Biochemist: Which surface does this nanobody cover on its target, the Activator of Hsp90 ATPase homologue 1/2-like C-terminal domain-containing protein?

The target sequence is: MNAPAVIHLEHRYSAPPSAVWRALTDPELHARWWAPGDVRAVVGHRFELDMGPWGKQACEVLAVEAERLLSYRFAIGKLDTIITWRLTPEGAGTLLTLTHEGFNLDSASGKSAFEGMKPGWPKVLERLGTTL

The starting binder is: EVQLVESGGGLVQPGGSLTLSCAASGFTSGIPAMAWYRQAPGKKRELVAGIDRYFMGIYADSVKGRFTISRDNAKNSVYLQMNSLRAEDTAVYYCAAYAPNPRNPTTSVPYWGQGTLVTVSS

Structure prediction before any mutation:
């Protein structure tokens, strides 16, 4: 009942932050682990993530710190959530932190998306690792 | 060459069940998402259910609780278990596979099967 409408996960990779950053920001790599889309590390850049039967999801980049932070609005006009990727060096590897927040649990669509994406994100992060 | 082959359609009485199958071939990598659509005579093709490679599913409201989508990633196959069938479920059911557009990897393209007819008749 009072749980926050936030998905927060950590995942560790043996690859350095530069490699993980490329997977987050190179459209060819991005399509291999999540969804096709023209993701670019440029504040204000608008793009769509092609989620197949879920349709195309409009996005807008909110914040960029090269090899450390990428944040963007996700599903503008539908879910209206924010995804934040944060990379922290750990030795030769990387700690990735994912925060996906702003789900409206009072709506059927927001609740359904939260319930589907919460168990889905760990699997997506595992597949991200296969691109490194 | 990409091919999608549906099977399992047929005539069934109201309240009955059917399982549709779709086998995809010719894809060089795993298929990000697969789906079932249907089209009744004189109506637009509509999404029935979709499932991604992570088994996250979506259903049309009209089929929730009655239909279940599943997939076998090793076989590139998708299935639709249809229970408690109704006359309004009568349609041609199409399998779709979504994969990145090879000419523009920032988009995806759906690939379609030829369809399988489901008739629910009392």
């Amino acid at each position: 009942m009072n749980a926050p409408a936030v998905i927060h996960l950590e995942h560790r990779y043996s690859a350095p932050p530069s490699a993980v950053w490329r997977a987050l920001t190179d459209p060819e790599l991005h399509a291999r682990w999540w969804a096709p889309g023209d993701v670019r590390a440029v504040v204000g850049h608008r793009f769509e993530l092609d989620m197949g039967p879920w349709g195309k999801q409009a996005c807008e980049v909110l914040a960029v710190e090269a090899e450390r932070l990428l944040s963007y609005r996700f599903a503008i006009g539908k879910l209206d959530t924010i995804i934040t990727w944060r990379l922290t060096p750990e030795g030769a590897g990387t700690l990735l932190t994912l925060t996906h927040e702003g789900f409206n649990l009072d709506s059927a669509s927001g609740k359904s998306a939260f319930e589907g994406m919460k168990p889905g994100w760990p699997k997506v992060l595992e597949r991200l690792g296969t691109t490194l | 060459e990409v091919q999608l082959v549906e099977s399992g359609g047929g005539l069934v009485q109201p309240g009955g069940s059917l399982t549709l199958s779709c086998a995809a071939s010719g894809f060089t990598s795993g298929i990000p998402a697969m789906a079932w659509y249907r089209q009744a005579p004189g109506k637009k093709r509509e999404l029935v259910a979709g499932i991604d490679r992570y088994f996250m599913g979506i259903y049309a409201d009209s089929v929730k609780g009655r239909f279940t989508i599943s997939r076998d990633n090793a076989k590139n196959s998708v299935y639709l278990q249809m229970n408690s069938l109704r006359a309004e479920d009568t349609a041609v059911y199409y399998c779709a596979a979504y994969a990145p557009n090879p000419r523009n990897p920032t988009t995806s393209v759906p690939y379609w099967g030829q369809g399988t007819l489901v008739t629910v008749s009392s």

Structural biologist: It covers a patch of helices, loops and strands, including the target's stretch from D50 to W54, the loop around P36 and the helix carrying K123 and R127. Numbering is sequential along each chain, with no antibody scheme. All the complexes are computed models, so every binding outcome is a prediction rather than a measurement.

Biochemist: Does Y98P in the binder undermine what the starting design already does well?

Structural biologist: Yes, it is predicted to undermine it badly, so the start remains the running best. Y98 in CDR3 rests against the target's G52 and P53, whereas the proline design cannot be placed reliably on the target. Proline removes the aromatic ring and constrains the backbone, and either could be responsible.

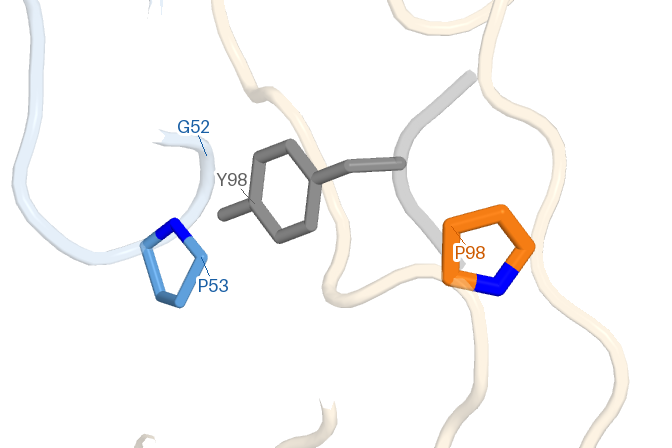
Y98P is shown with target G52 and P53, with the old side chain gray, the new one orange and the target's residues blue. Dashes in these pictures mark polar contacts in a single prediction; a bond that most other predictions lack is treated as absent in the text.

Biochemist: How should the P32I design be ranked against the running best?

Structural biologist: Far above it in predicted binding, and it becomes the running best. P32 in CDR1 has no consistent target contact, while isoleucine packs against the target's P36, which the binder's P100 stops doing. The binder's R53 also gains hydrogen bonds to the backbone of target A31 and W34. A branched hydrocarbon suits a proline ring, and removing the binder's proline may let the neighbouring loops settle better.

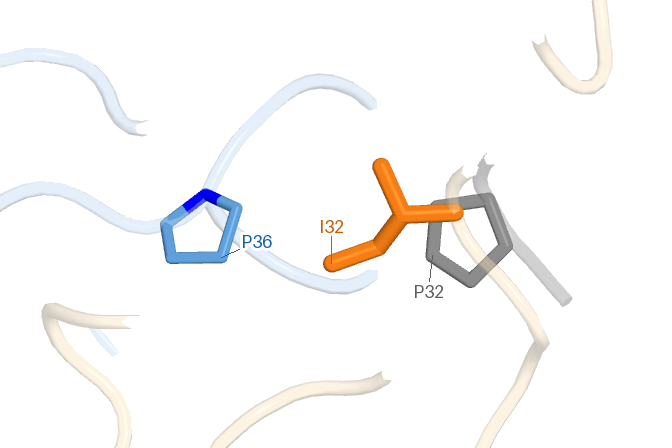
P32I is shown with target P36.

Biochemist: If F55D were made, would binding suffer?

Structural biologist: No, predicted binding improves, and F55D joins P32I in the running best. F55 in CDR2 only grazes the target's K123, whereas aspartate forms a salt bridge with it. The gain plausibly comes from exchanging an underused hydrophobic ring for a charge that complements the lysine.

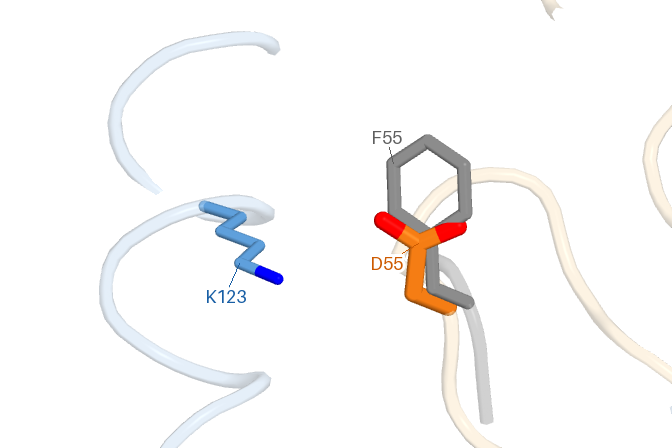
F55D is shown with target K123.

Biochemist: Does M56V+T106L undermine what the running best does well?

Structural biologist: Yes, severely in the prediction, and neither mutation is kept. M56 in CDR2 lies against target W54, G116 and M117, but the shorter valine reaches only W54. In CDR3, leucine preserves T106's packing against target P27, G37 and D38, and its backbone hydrogen bond with G37. The lost reach at 56 is a possible cause, but this design cannot separate the mutations.

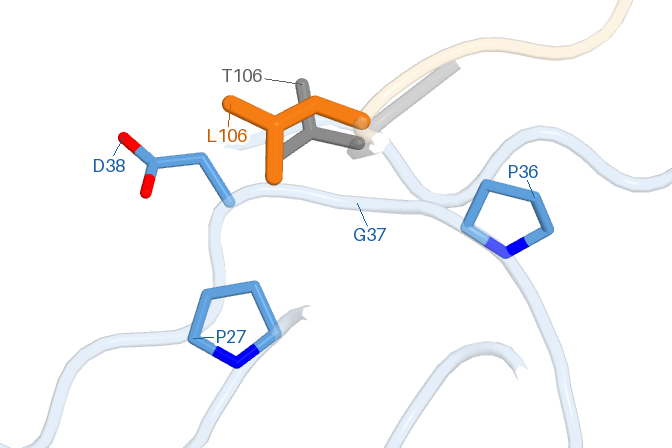
T106L is shown with target P27, P36, G37 and D38.

Biochemist: Where does M56L+S108R rank against the running best?

Structural biologist: Far below it in predicted binding, so it is set aside. In the running best, M56 packs against the target, and S108 in CDR3 hydrogen-bonds to target D50 through both backbone and side chain. The new design has no dependable bound arrangement. Arginine might seem a good partner for aspartate, yet it may be too large where serine fits. The leucine could also contribute.

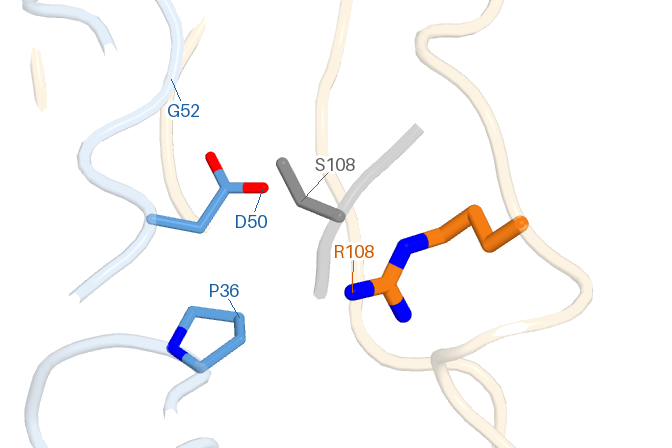
S108R is shown with target P36, D50 and G52, with the variant laid onto the earlier design's pose.

Biochemist: Would binding suffer with M56V+T107S?

Structural biologist: Yes, it is predicted to suffer, and the running best stands. Valine here touches target W54 and G116 but misses M117. T107 in CDR3 only brushes target P36, D50 and K56, and serine brushes just P36 and D50. Both designs containing M56V fall behind, which suggests that a short, branched side chain fits poorly there, though neither isolates it.

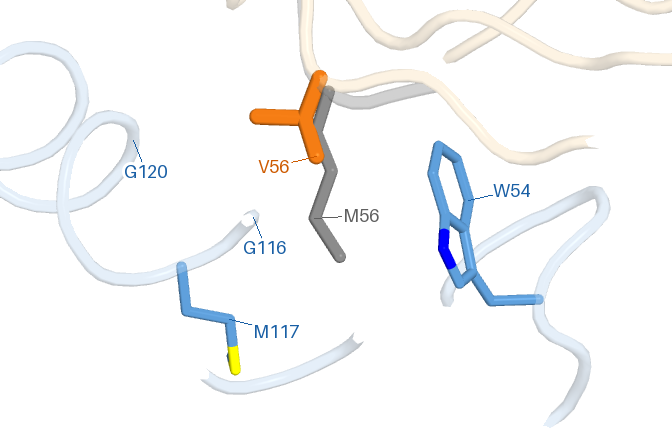
M56V is shown with target W54, G116, M117 and G120.

Biochemist: Does G50A undermine the running best?

Structural biologist: No, it keeps pace in the prediction, though it is not carried forward. G50 in CDR2 scarcely reaches target P53 and W54. Alanine's methyl group packs against both, but the binder's A35 and framework L47 lose their contact with P53. The new packing seems merely to replace the old.

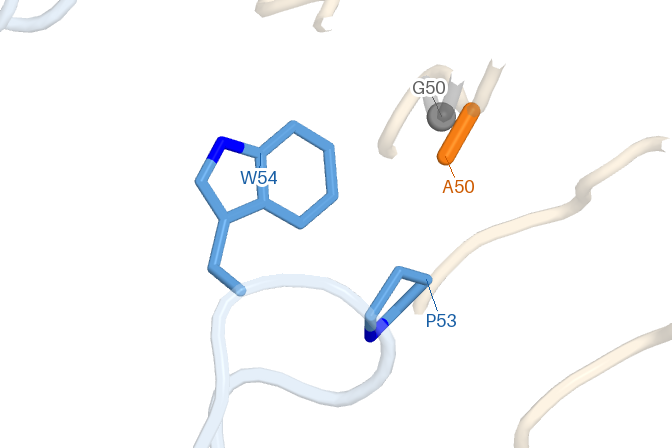
G50A is shown with target P53 and W54.

Biochemist: How should Y98I be ranked against the running best?

Structural biologist: Below it in modelled binding, so tyrosine stays. Isoleucine at this CDR3 position holds on to target P53 but loses G52. A flat ring probably covers the glycine and proline together better than a compact, branched side chain can.

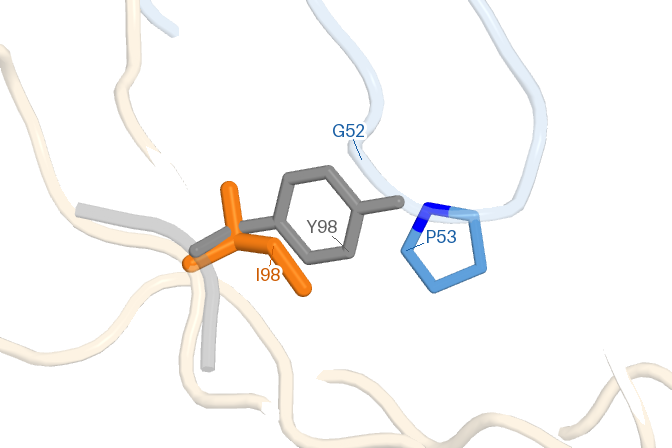
Y98I is shown with target G52 and P53.

Biochemist: If M56F were made, would binding suffer?

Structural biologist: No, it is expected to hold steady, and the running best keeps methionine. Phenylalanine lies against target W54 and G116 without the contact to M117, so that contact looks dispensable. Valine touches the same residues in M56V+T107S, which hints that side-chain size or shape matters too.

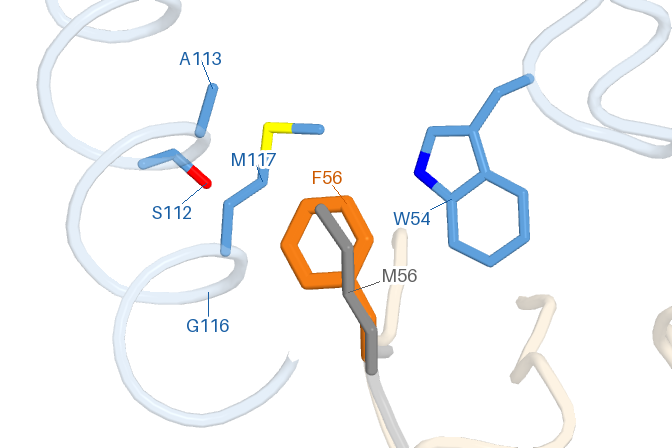
M56F is shown with target W54, S112, A113, G116 and M117.

Biochemist: Does Y54D+Y98L undermine what the running best does well?

Structural biologist: Yes, the predicted loss is large, and both mutations are dropped. Y54 in CDR2 hydrogen-bonds to the backbone of target W33 and lies along K123, V124 and R127. Aspartate keeps the K123 packing, adds a backbone hydrogen bond to it and forms a salt bridge with R127, but gives up W33 and V124. Leucine at 98 leaves target G52 and P53 for D50, and the binder's A35 also loses P53. The new salt bridge evidently does not rescue the design, and the Y98I result suggests that position 98 bears at least some of the cost.

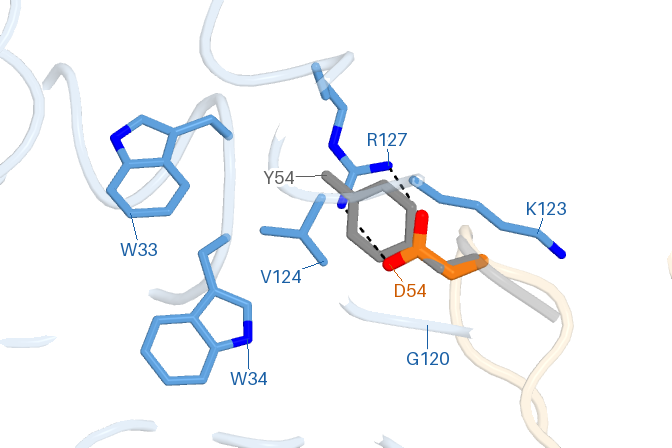
Y54D is shown with target W33, K123, V124 and R127.

Biochemist: Where does T107V rank against the running best?

Structural biologist: Level with it in the prediction, so threonine remains. The similarly shaped valine skims the same target residues, P36, D50 and K56, and the binder's P100 regains its packing against P36. The hydroxyl at this CDR3 position appears to contribute little.

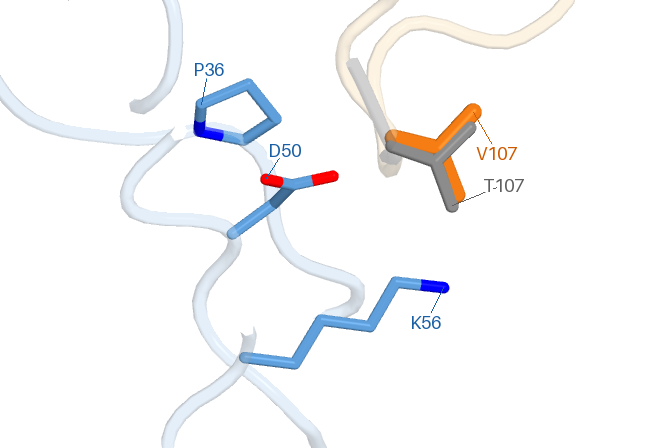
T107V is shown with target P36, D50 and K56.

Biochemist: Would binding suffer with D52E?

Structural biologist: Yes, computed binding weakens, and aspartate is retained. Either acid at this CDR2 position rests against target W54, but with glutamate the binder's M56 loses target M117. M56F gives up that contact without penalty, so the contacts do not fully explain the result. The longer side chain may simply fit less comfortably.

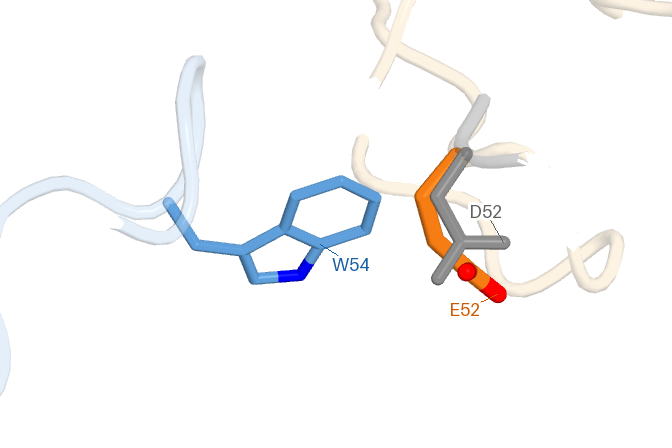
D52E is shown with target W54.

Biochemist: Does G30S+G57T undermine the running best?

Structural biologist: No, it is predicted to build on it, and both mutations join P32I+F55D in the running best. G30 in CDR1 has no stable target contact, while serine hydrogen-bonds to target R127. Position 57 in CDR2 only grazes target W54 as either glycine or threonine. The hydrogen bond is the visible gain, but replacing glycines may also steady the loops, so neither mutation can take the credit alone.

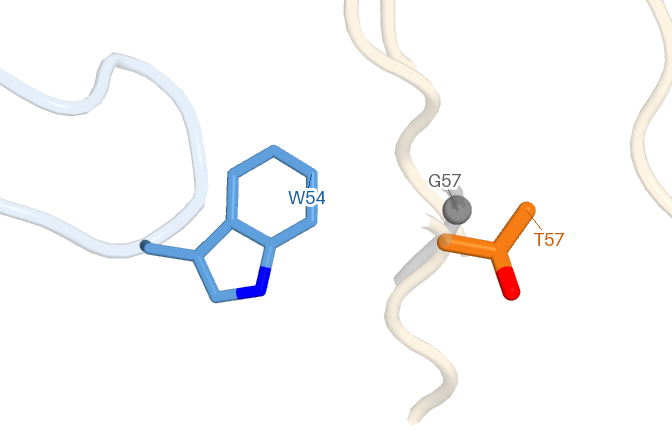
G57T is shown with target W54.

Biochemist: How should G50M be ranked against the running best?

Structural biologist: Far below it in predicted binding, so glycine stays. Methionine presses against target P53 and W54, which glycine hardly touches, and the binder's R53 loses its packing against target R127. Since alanine is tolerated here, the likely reading is that there is room for a methyl group, while a long side chain pushes the interface out of place.

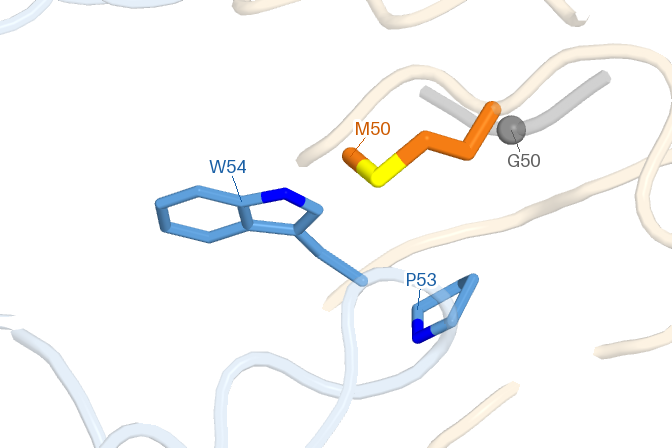
G50M is shown with target P53 and W54.

Biochemist: If M56Y+T57W were made, would binding suffer?

Structural biologist: No, it holds steady in the prediction, and the running best is unchanged. Tyrosine keeps methionine's contacts with target W54 and G116 and exchanges M117 for A113. Tryptophan at 57, despite its bulk, only brushes target W54, as threonine does. Together with M56F, this suggests that an aromatic ring is an acceptable substitute at 56.

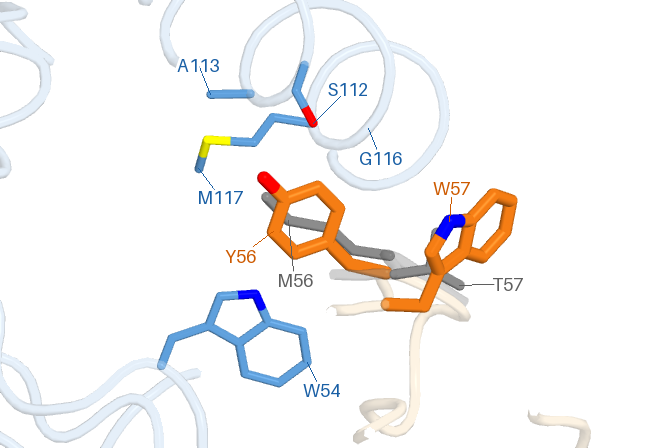
M56Y+T57W is shown with target W54, S112, A113, G116 and M117.

Biochemist: Does Y54G undermine what the running best does well?

Structural biologist: No, it is predicted to keep pace, though it is not adopted. Glycine gives up tyrosine's hydrogen bond to target W33 and its packing along K123, V124 and R127, leaving faint contact with G120, K123 and V124. The binder's R53 gains packing against target W33, which may compensate. Tyrosine is therefore less essential than its contacts suggest, and losing that ring is unlikely by itself to explain Y54D+Y98L.

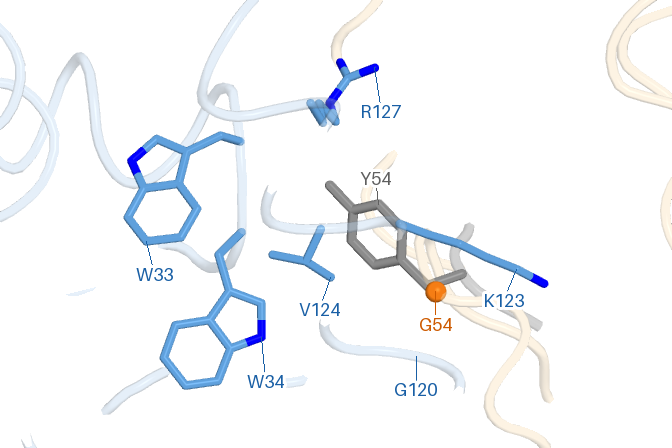
Y54G is shown with target W33, G120, K123, V124 and R127.

Biochemist: Which design ranks best overall?

Structural biologist: The one carrying G30S+P32I+F55D+G57T. Its predicted binding is far better than the start's, and its interface is modelled with confidence.

Its sequence is: EVQLVESGGGLVQPGGSLTLSCAASGFTSSIIAMAWYRQAPGKKRELVAGIDRYDMTIYADSVKGRFTISRDNAKNSVYLQMNSLRAEDTAVYYCAAYAPNPRNPTTSVPYWGQGTLVTVSS

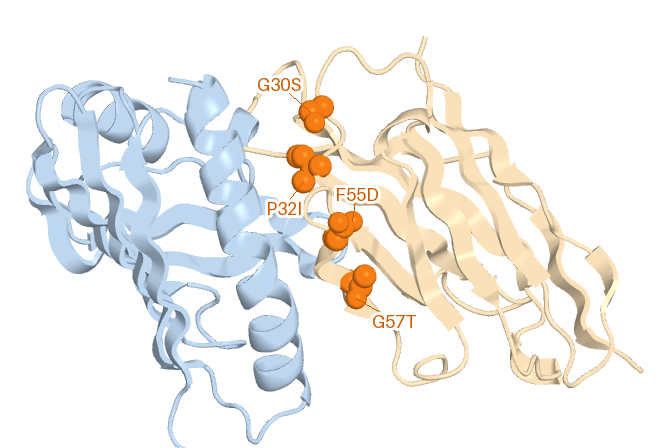
The whole final complex is shown with the target pale blue, the binder pale orange and the side chains that differ from the start as orange spheres.

Biochemist: What does this target want from a binder?

Structural biologist: The predictions most clearly favor a branched hydrophobic side chain at binder position 32 against target P36, an acid at 55 facing target K123, and tyrosine at 98 across target G52 and P53. Near target W54, they favor aspartate over glutamate at 52, and methionine or an aromatic ring at 56. Serine at 30, reaching target R127, is favored together with threonine at 57. The best design also has hydrogen bonds from R53 and T106 to the target backbone and from S108 to target D50, though no design isolates their value.

Binder positions 54, 57 and 107 appear to tolerate some change. The predictions argue against a long side chain at 50 and against proline or aliphatic replacements at 98. Less certainly, because the mutations come in pairs, they also disfavor valine or leucine at 56, leucine at 106 and arginine at 108.